# Mutating an antibody against an S4 domain protein

The surface this antibody covered on its target, an RNA-binding S4 domain protein from Actinomycetaceae, included a glutamate-bearing helix, a neighbouring tryptophan, and arginine-bearing strands with a proline-rich turn. Every structure and outcome described here was a computational prediction, untested by experiment.

Target sequence: MIEEFDVRLPIQLGQFVKLAGLTETGGQAREVIQEGWVRVNNEINTHRSAKLADGDVVDVRYPNGPRLMARVCEA

Starting antibody Fv: VH: QVQLVQSGAEVKKPGASVKVSCKASGYTFTWGDMHWVRQAPGQRLEWMGWINLDIGKPRYSQKFQDRVTITRDTSTTTAYMELSSLRSEDTAVYYCALLRPGDGNTVLNIWGQGTMVTVSS VL: DIVMTQSPDSLAVSLGERATINCKSSQSYEGQKILRKLVAWYQQKPGQPPNLLIYWLSTRASGVPDRFSGSGSGTDFTLTISSLQAEDVAVYYCHQVGPGTATFGGGTKVEIK

Modelled complex:
């Protein structure tokens, strides 16, 4: 249901959003996060440098577009 | 079901301000941007700005940024657009519109009924 | 801000024939999987708010007939009505969204020839 991504921790929100393909570039990740289009564990997060933990769920919602989700898994 | 109901028509004089409200029913201001779009009679749609309903952050088109203020009140599920220093060319229908993804492969794209603002001497 | 240049301003097409409407954007999101697809098309009839036809570049909204299709890449986007029907007489608008910005094209009035 939610796609899982094996990553080395710690990883920042902006890094994970890009790595998981929820955005394409670091600049895009920053903009999408700062726009308020991203939640971590269903809570709004506008800080691209926020550190993620094993099991965290990142949810990105674009206007007139897709809702994309990914789970952090420690490799 | 989500509905957007806007405040009623207004007649204003040049130099005044107008504040249009947009009340959402069936929606608790989670996940969405509330857009404001105007249309002068017989003219194109113009995007004025939006407000992120979760964080309350507005964004404005460059054309309107010095005269428009967009706000929202989560306790009443109502968004507001205030346009100041009105001119006759501001005579238009003003729409609010909610844009976000829906469930699955759908989108939520809901428009208010429009509010006519007439600016005349 | 994004600038959307829509053409033509008006279009007269015989019933059953193809109508093609173009939009050109000042902002390219080429090379980006998602932002390049935040393009929509709206249909508006007199006295009504716009109705969503196409979103995410090429996806038809619920209830929109198969004759409507959207396409494009880079800065160039197209709405096609493959076989114009009487009920398709309306004004059509393209719309692009990006972080912090949105804009509409100037509109295309479609009439029956």
């Amino acid at each position: 249901m939610i796609e899982e991504f094996d990553v080395r921790l710690p990883i920042q929100l902006g890094q994970f959003v890009k790595l998981a393909g929820l955005t394409e570039t670091g600049g895009q990740a920053r903009e999408v996060i700062q726009e308020g289009w991203v939640r971590v564990n269903n809570e709004i997060n506008t800080h691209r440098s926020a550190k993620l933990a094993d099991g965290d769920v990142v949810d990105v919602r674009y206007p007139n577009g897709p809702r994309l989700m990914a789970r952090v898994c420690e490799a | 079901q989500v509905q957007l109901v806007q405040s009623g028509a207004e007649v204003k004089k040049p130099g005044a301000s107008v504040k249009v409200s947009c009340k959402a029913s069936g929606y608790t201001f989670t996940w969405g941007d509330m857009h404001w779009v105007r249309q002068a009679p017989g003219q194109r749609l113009e995007w004025m700005g939006w407000i992120n309903l979760d964080i309350g952050k507005p964004r404005y088109s460059q054309k309107f940024q010095d005269r428009v203020t967009i706000t929202r009140d989560t306790s009443t599920t109502t968004a507001y657009m205030e346009l100041s220093s009105l001119r006759s060319e501001d005579t238009a229908v003003y729409y609010c519109a909610l844009l976000r993804p829906g469930d699955g492969n759908t989108v939520l794209n809901i428009w208010g009924q429009g509010t006519m603002v007439t600016v005349s001497s | 801000d994004i600038v959307m240049t829509q053409s033509p301003d008006s279009l007269a097409v015989s019933l059953g024939e193809r109508a093609t409407i173009n939009c050109k954007s000042s902002q390219s999101y080429e090379g980006q999987k998602i932002l390049r697809k935040l393009v929509a098309w709206y249909q508006q009839k007199p006295g009504q708010p716009p109705n969503l036809l196409i979103y995410w570049l090429s996806t038809r909204a619920s209830g929109v007939p198969d004759r409507f299709s959207g396409s494009g890449s880079g800065t160039d986007f197209t709405l096609t009505i493959s076989s114009l029907q009487a009920e398709d007489v309306a004004v059509y608008y393209c719309h692009q969204v990006g972080p912090g910005t949105a804009t509409f094209g100037g509109g295309t009035k479609v009439e029956i020839k």

Antibody residues carry the prefix VH or VL, and numbering runs sequentially along each chain. At the start, VH W50, VH N52 and VH R59 gathered around target E35, and VH D33 hydrogen-bonded to target W37. VL L35 and VL L38 lay against target Y62, while VH N109 and VL Y42 hydrogen-bonded to target N64.

## VL Q32G + VL L38F

For VL Q32G + VL L38F, predicted binding was higher. The glycine gave up a contact with target Q28, while the phenylalanine took over leucine's place against target Y62. VL W56 also reached that tyrosine, and VH L99 met target P63. Better packing around the turn may have helped, though neither mutation was tested alone. This candidate became the working design.

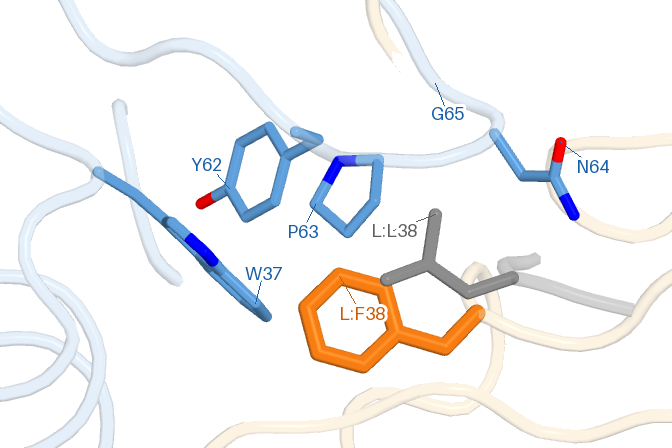
VL L38F near target Y62 and P63, with the old side chain gray, the new one orange and target residues blue. In every panel, a dashed line is a polar contact in that particular model; the text follows the consensus of the predictions, so the two can differ.

## VH D33I

The VH D33I candidate was dropped, with far worse predicted binding. Isoleucine touched target P63 but could not replace aspartate's hydrogen bond to target W37. The tryptophan's ring NH probably needed a polar partner here.

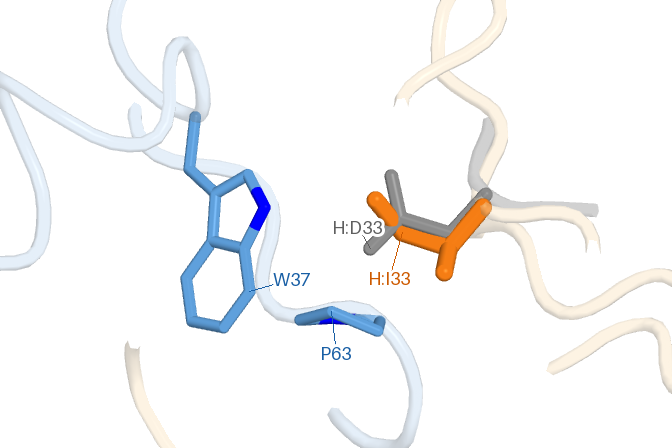
VH D33I with target W37 and P63.

## VH T30A + VH R100K

With VH T30A + VH R100K, affinity was expected to fall sharply. The threonine had only grazed target R39, and the arginine target Y62, P63 and N64. No reliable complex emerged despite the conserved charge, and those faint contacts did not explain why.

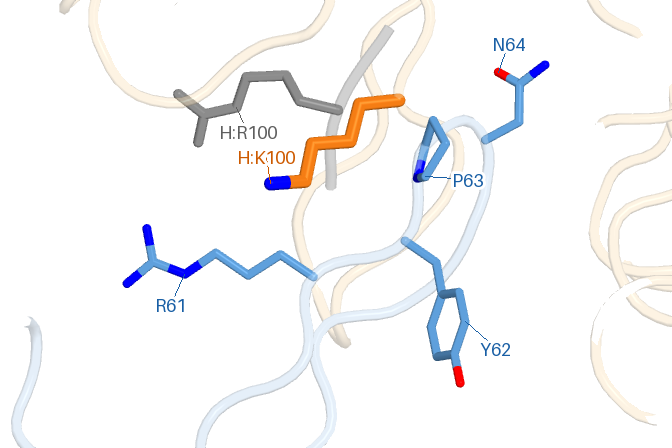
VH R100K, overlaid on the earlier pose, near target Y62, P63 and N64.

## VL P99L

Compared with the working design, VL P99L showed a large loss of predicted affinity. The proline had rested against target E31, V32 and W37, whereas this candidate could not be placed with confidence. Proline's compact ring may have both fitted the site and shaped CDR-L3.

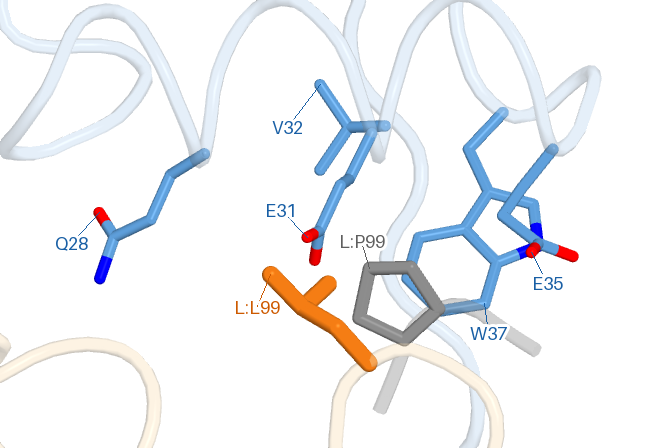
VL P99L with target E31, V32 and W37.

## VH D54G + VL Y29R

For VH D54G + VL Y29R, predicted binding was about steady, and the pair was not kept. Glycine lost the salt bridge to target R39 and most of the contact with target I44, while VL position 29 stayed disengaged. New contacts may have compensated, from the VH T30 backbone to target R39 and from VH I55 to target T46.

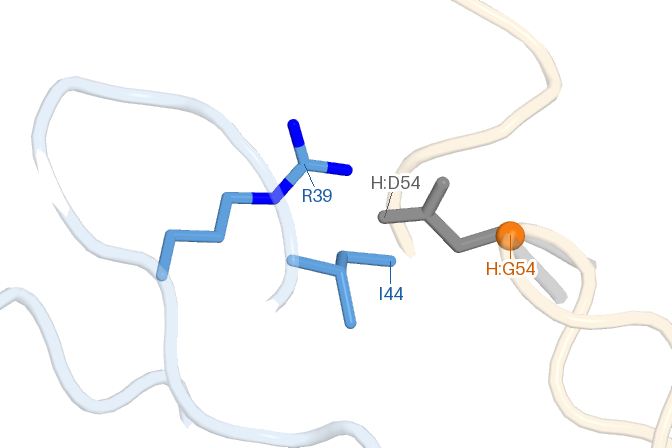
VH D54G with target R39 and I44.

## VH D33N + VH N52A

The VH D33N + VH N52A candidate was discarded, binding far worse in the model. The aspartate had hydrogen-bonded to target W37, and the original asparagine to the backbone of target E35 and G36. Disturbing these adjacent polar anchors together may explain why no dependable complex formed.

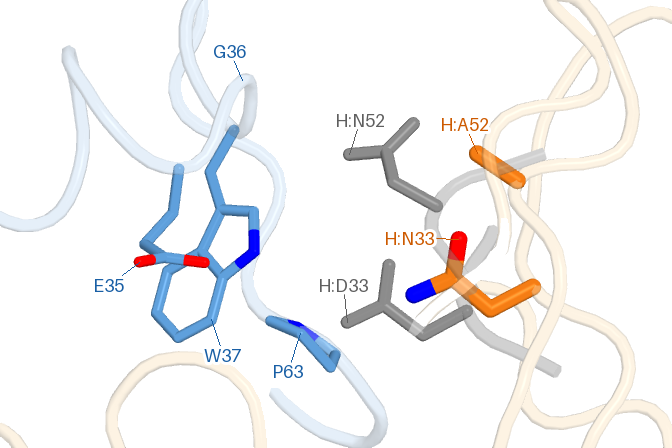
VH D33N + VH N52A with target E35, G36 and W37.

## VH R100N

With VH R100N, affinity was predicted to drop steeply, and the binding geometry became uncertain. Since the arginine had merely skimmed target Y62, P63 and N64, its role may have been to support the shape of CDR-H3.

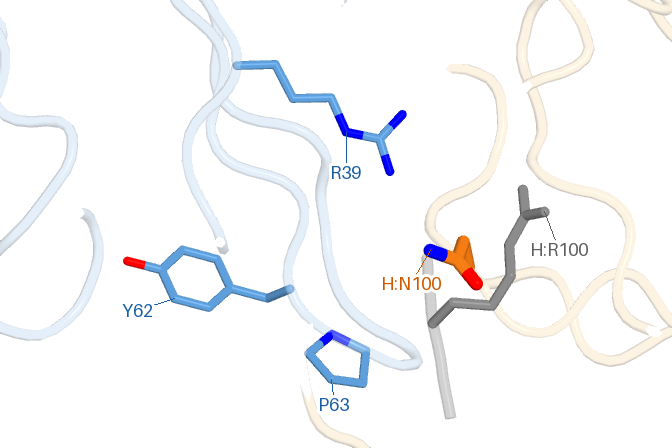
VH R100N with target R39, Y62 and P63.

## VH R59L + VL R36L

Relative to the working design, VH R59L + VL R36L showed a large loss of computed affinity and no trustworthy pose. VH R59 had lain along target E35 in a salt bridge that leucine cannot form, while VL R36 had no stable contact. The missing bridge was a plausible but unisolated cause.

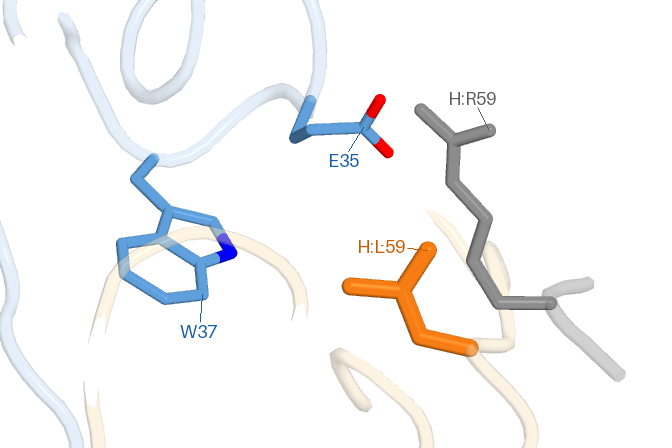
VH R59L with target E35 and W37.

## VL R36N + VL W56Y

For VL R36N + VL W56Y, predicted binding was much lower. The tyrosine still covered target G65 and P66 but lacked tryptophan's contact with target Y62, and VH P101 lost target P66 and R67. VL position 36 stayed unengaged, so the smaller ring was the likelier cause.

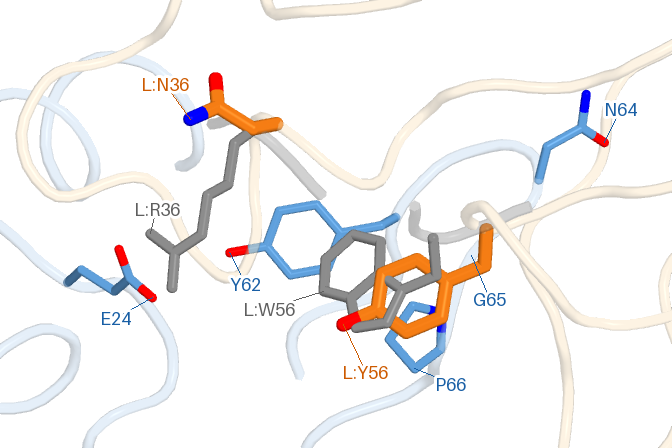
VL R36N + VL W56Y with target E24, Y62, G65 and P66.

## VH P101E + VL R36Q

The VH P101E + VL R36Q candidate was set aside, with far weaker predicted binding and an unresolved pose. The proline had nestled among target R61, Y62, P66 and R67, whereas the arginine had no lasting partner. A flexible, charged glutamate probably suited that niche poorly, despite the nearby positive charges.

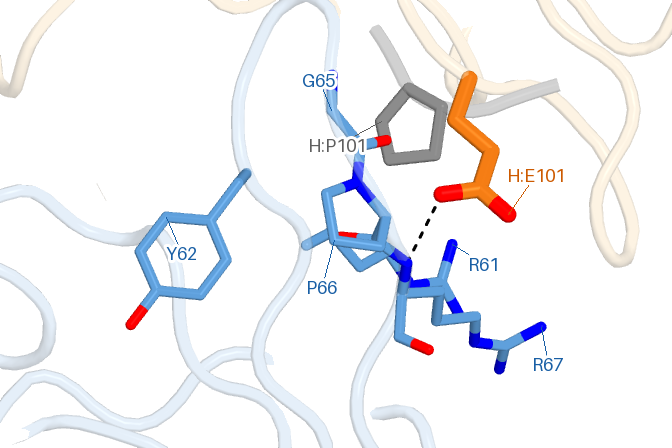
VH P101E with target R61, Y62, P66 and R67.

## VH R100W

With VH R100W, affinity was expected to fall a long way. Replacing an arginine that only brushed target Y62, P63 and N64 with a bulky ring left no convincing complex, again suggesting an indirect role.

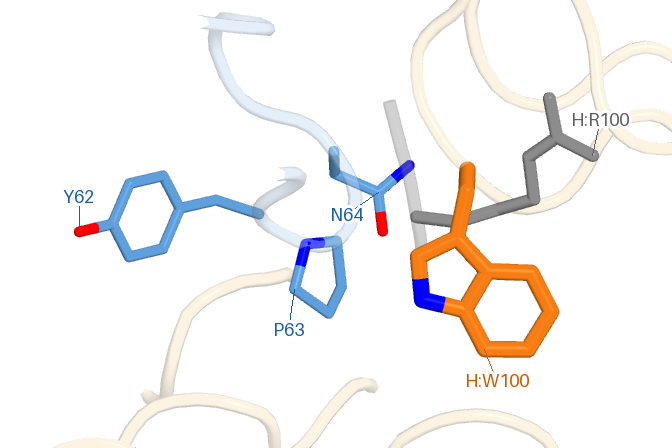
VH R100W with target Y62, P63 and N64.

## VH G102S + VL F38L

Compared with the working design, VH G102S + VL F38L showed a gain in predicted affinity, and both were carried forward. Where glycine had no stable contact, serine formed a backbone-to-backbone hydrogen bond with target G65, and VH R100 gained another with target N64. The restored leucine still met target Y62. Serine, being less flexible, may have settled CDR-H3 against the turn, although the reversion could also have contributed.

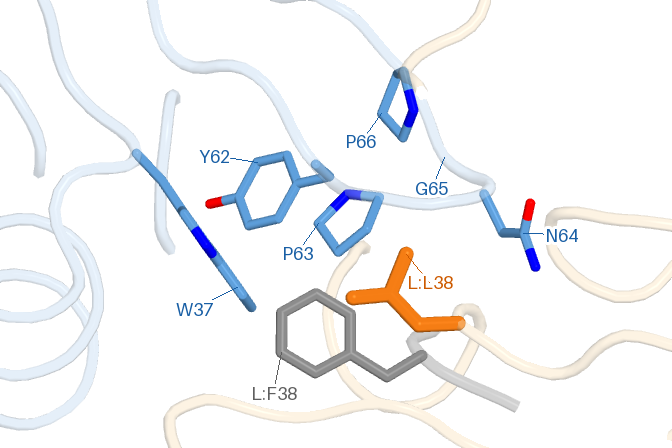
VL F38L with target W37, Y62 and P63.

## VH R100Y

For VH R100Y, predicted binding was lower. Tyrosine found no lasting partner, this position's backbone bond to target N64 vanished, and so did that of VH S102 to target G65. The side chain apparently influenced where the loop's backbone lay.

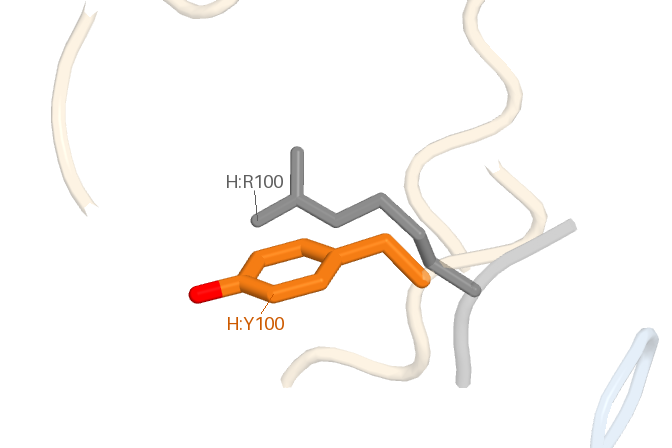
VH R100Y, with no target residue close enough to draw.

## VH S102N + VL L38V

The VH S102N + VL L38V candidate was dropped, its modelled binding far worse. Asparagine lost the backbone bond to target G65, and the shorter valine scarcely reached target Y62. CDR-L1 also lost backbone bonds to target E24 and Q28. A new salt bridge from VL R36 to target E24 seemingly could not make up the difference.

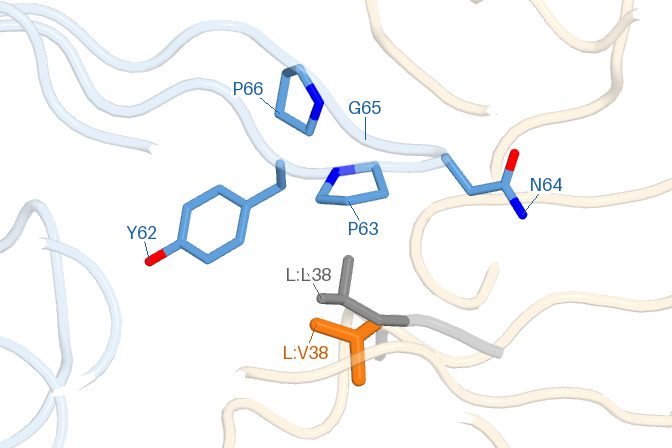
VL L38V with target Y62 through P66.

## VH D103W + VL P99N

With VH D103W + VL P99N, affinity was predicted to plunge, leaving no credible pose. The aspartate had hardly touched target R67, but the proline had sat against target E31 and W37. Losing that proline had already proved costly alone, though the tryptophan may have added harm.

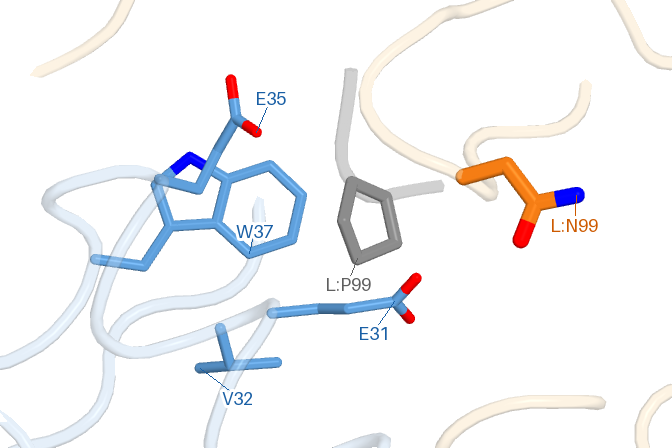
VL P99N, overlaid on the earlier pose, near target E31 and W37.

## VH N52R + VL Y29T

Against the working design, VH N52R + VL Y29T showed a large loss of predicted affinity. Arginine kept the bonds to the backbone of target E35 and G36, but VH W50 lost its hydrogen bond to target E35, as did VH T30 to target R39. The longer side chain may have displaced its neighbours. The VL mutation removed a glancing contact with target Q28.

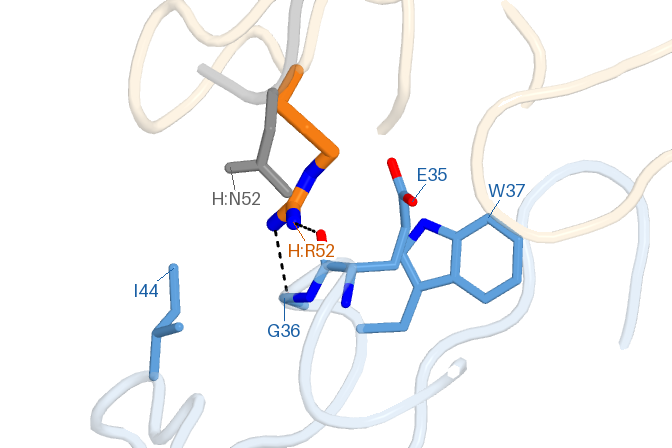
VH N52R with target E35, G36 and W37.

## VL R36G

For VL R36G, predicted binding was higher, and the mutation was kept. Neither residue steadily touched the target. Elsewhere, VH D103 gained a salt bridge to target R67 and the VH S102 side chain bonded to the backbone of target G65, while VH L108 lost target N64. Glycine may have let the loops resettle, but the contacts did not show how.

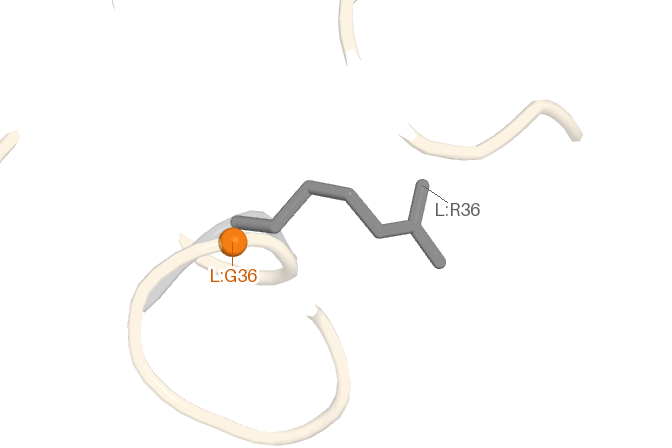
VL R36G, with no target residue close enough to draw.

## VH G102S + VL Q32G + VL R36G

The best design carried these three mutations and was predicted to bind far better than the start, with a confidently modelled interface.

Final sequence: VH: QVQLVQSGAEVKKPGASVKVSCKASGYTFTWGDMHWVRQAPGQRLEWMGWINLDIGKPRYSQKFQDRVTITRDTSTTTAYMELSSLRSEDTAVYYCALLRPSDGNTVLNIWGQGTMVTVSS VL: DIVMTQSPDSLAVSLGERATINCKSSQSYEGGKILGKLVAWYQQKPGQPPNLLIYWLSTRASGVPDRFSGSGSGTDFTLTISSLQAEDVAVYYCHQVGPGTATFGGGTKVEIK

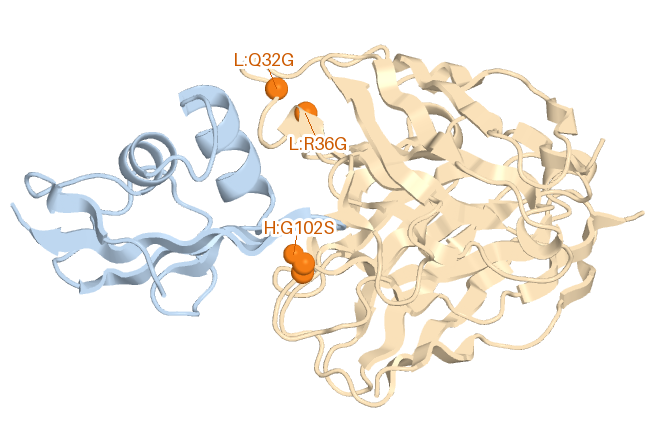
The final complex, with the target pale blue, the antibody pale orange and side chains differing from the start as orange spheres.

Around target E35 and W37, the predictions favored small polar partners at VH D33 and VH N52, a positive charge at VH R59, and a compact ring at VL P99. Target Y62 was best served by leucine or phenylalanine at VL position 38, with the broad VL W56 covering the adjoining turn. Several of these preferences rested on paired mutations.

Along target R61 to R67, the predictions favored a CDR-H3 with VH R100 and VH S102 making backbone hydrogen bonds, VH P101 packing, and an acidic VH D103. Glycine suited VL position 36. The changes to avoid were hydrophobic replacements for polar anchors, extra bulk at VH N52, loss of either interface proline, and replacement of VH R100, where every substitution tried lowered predicted affinity despite its sparse contacts.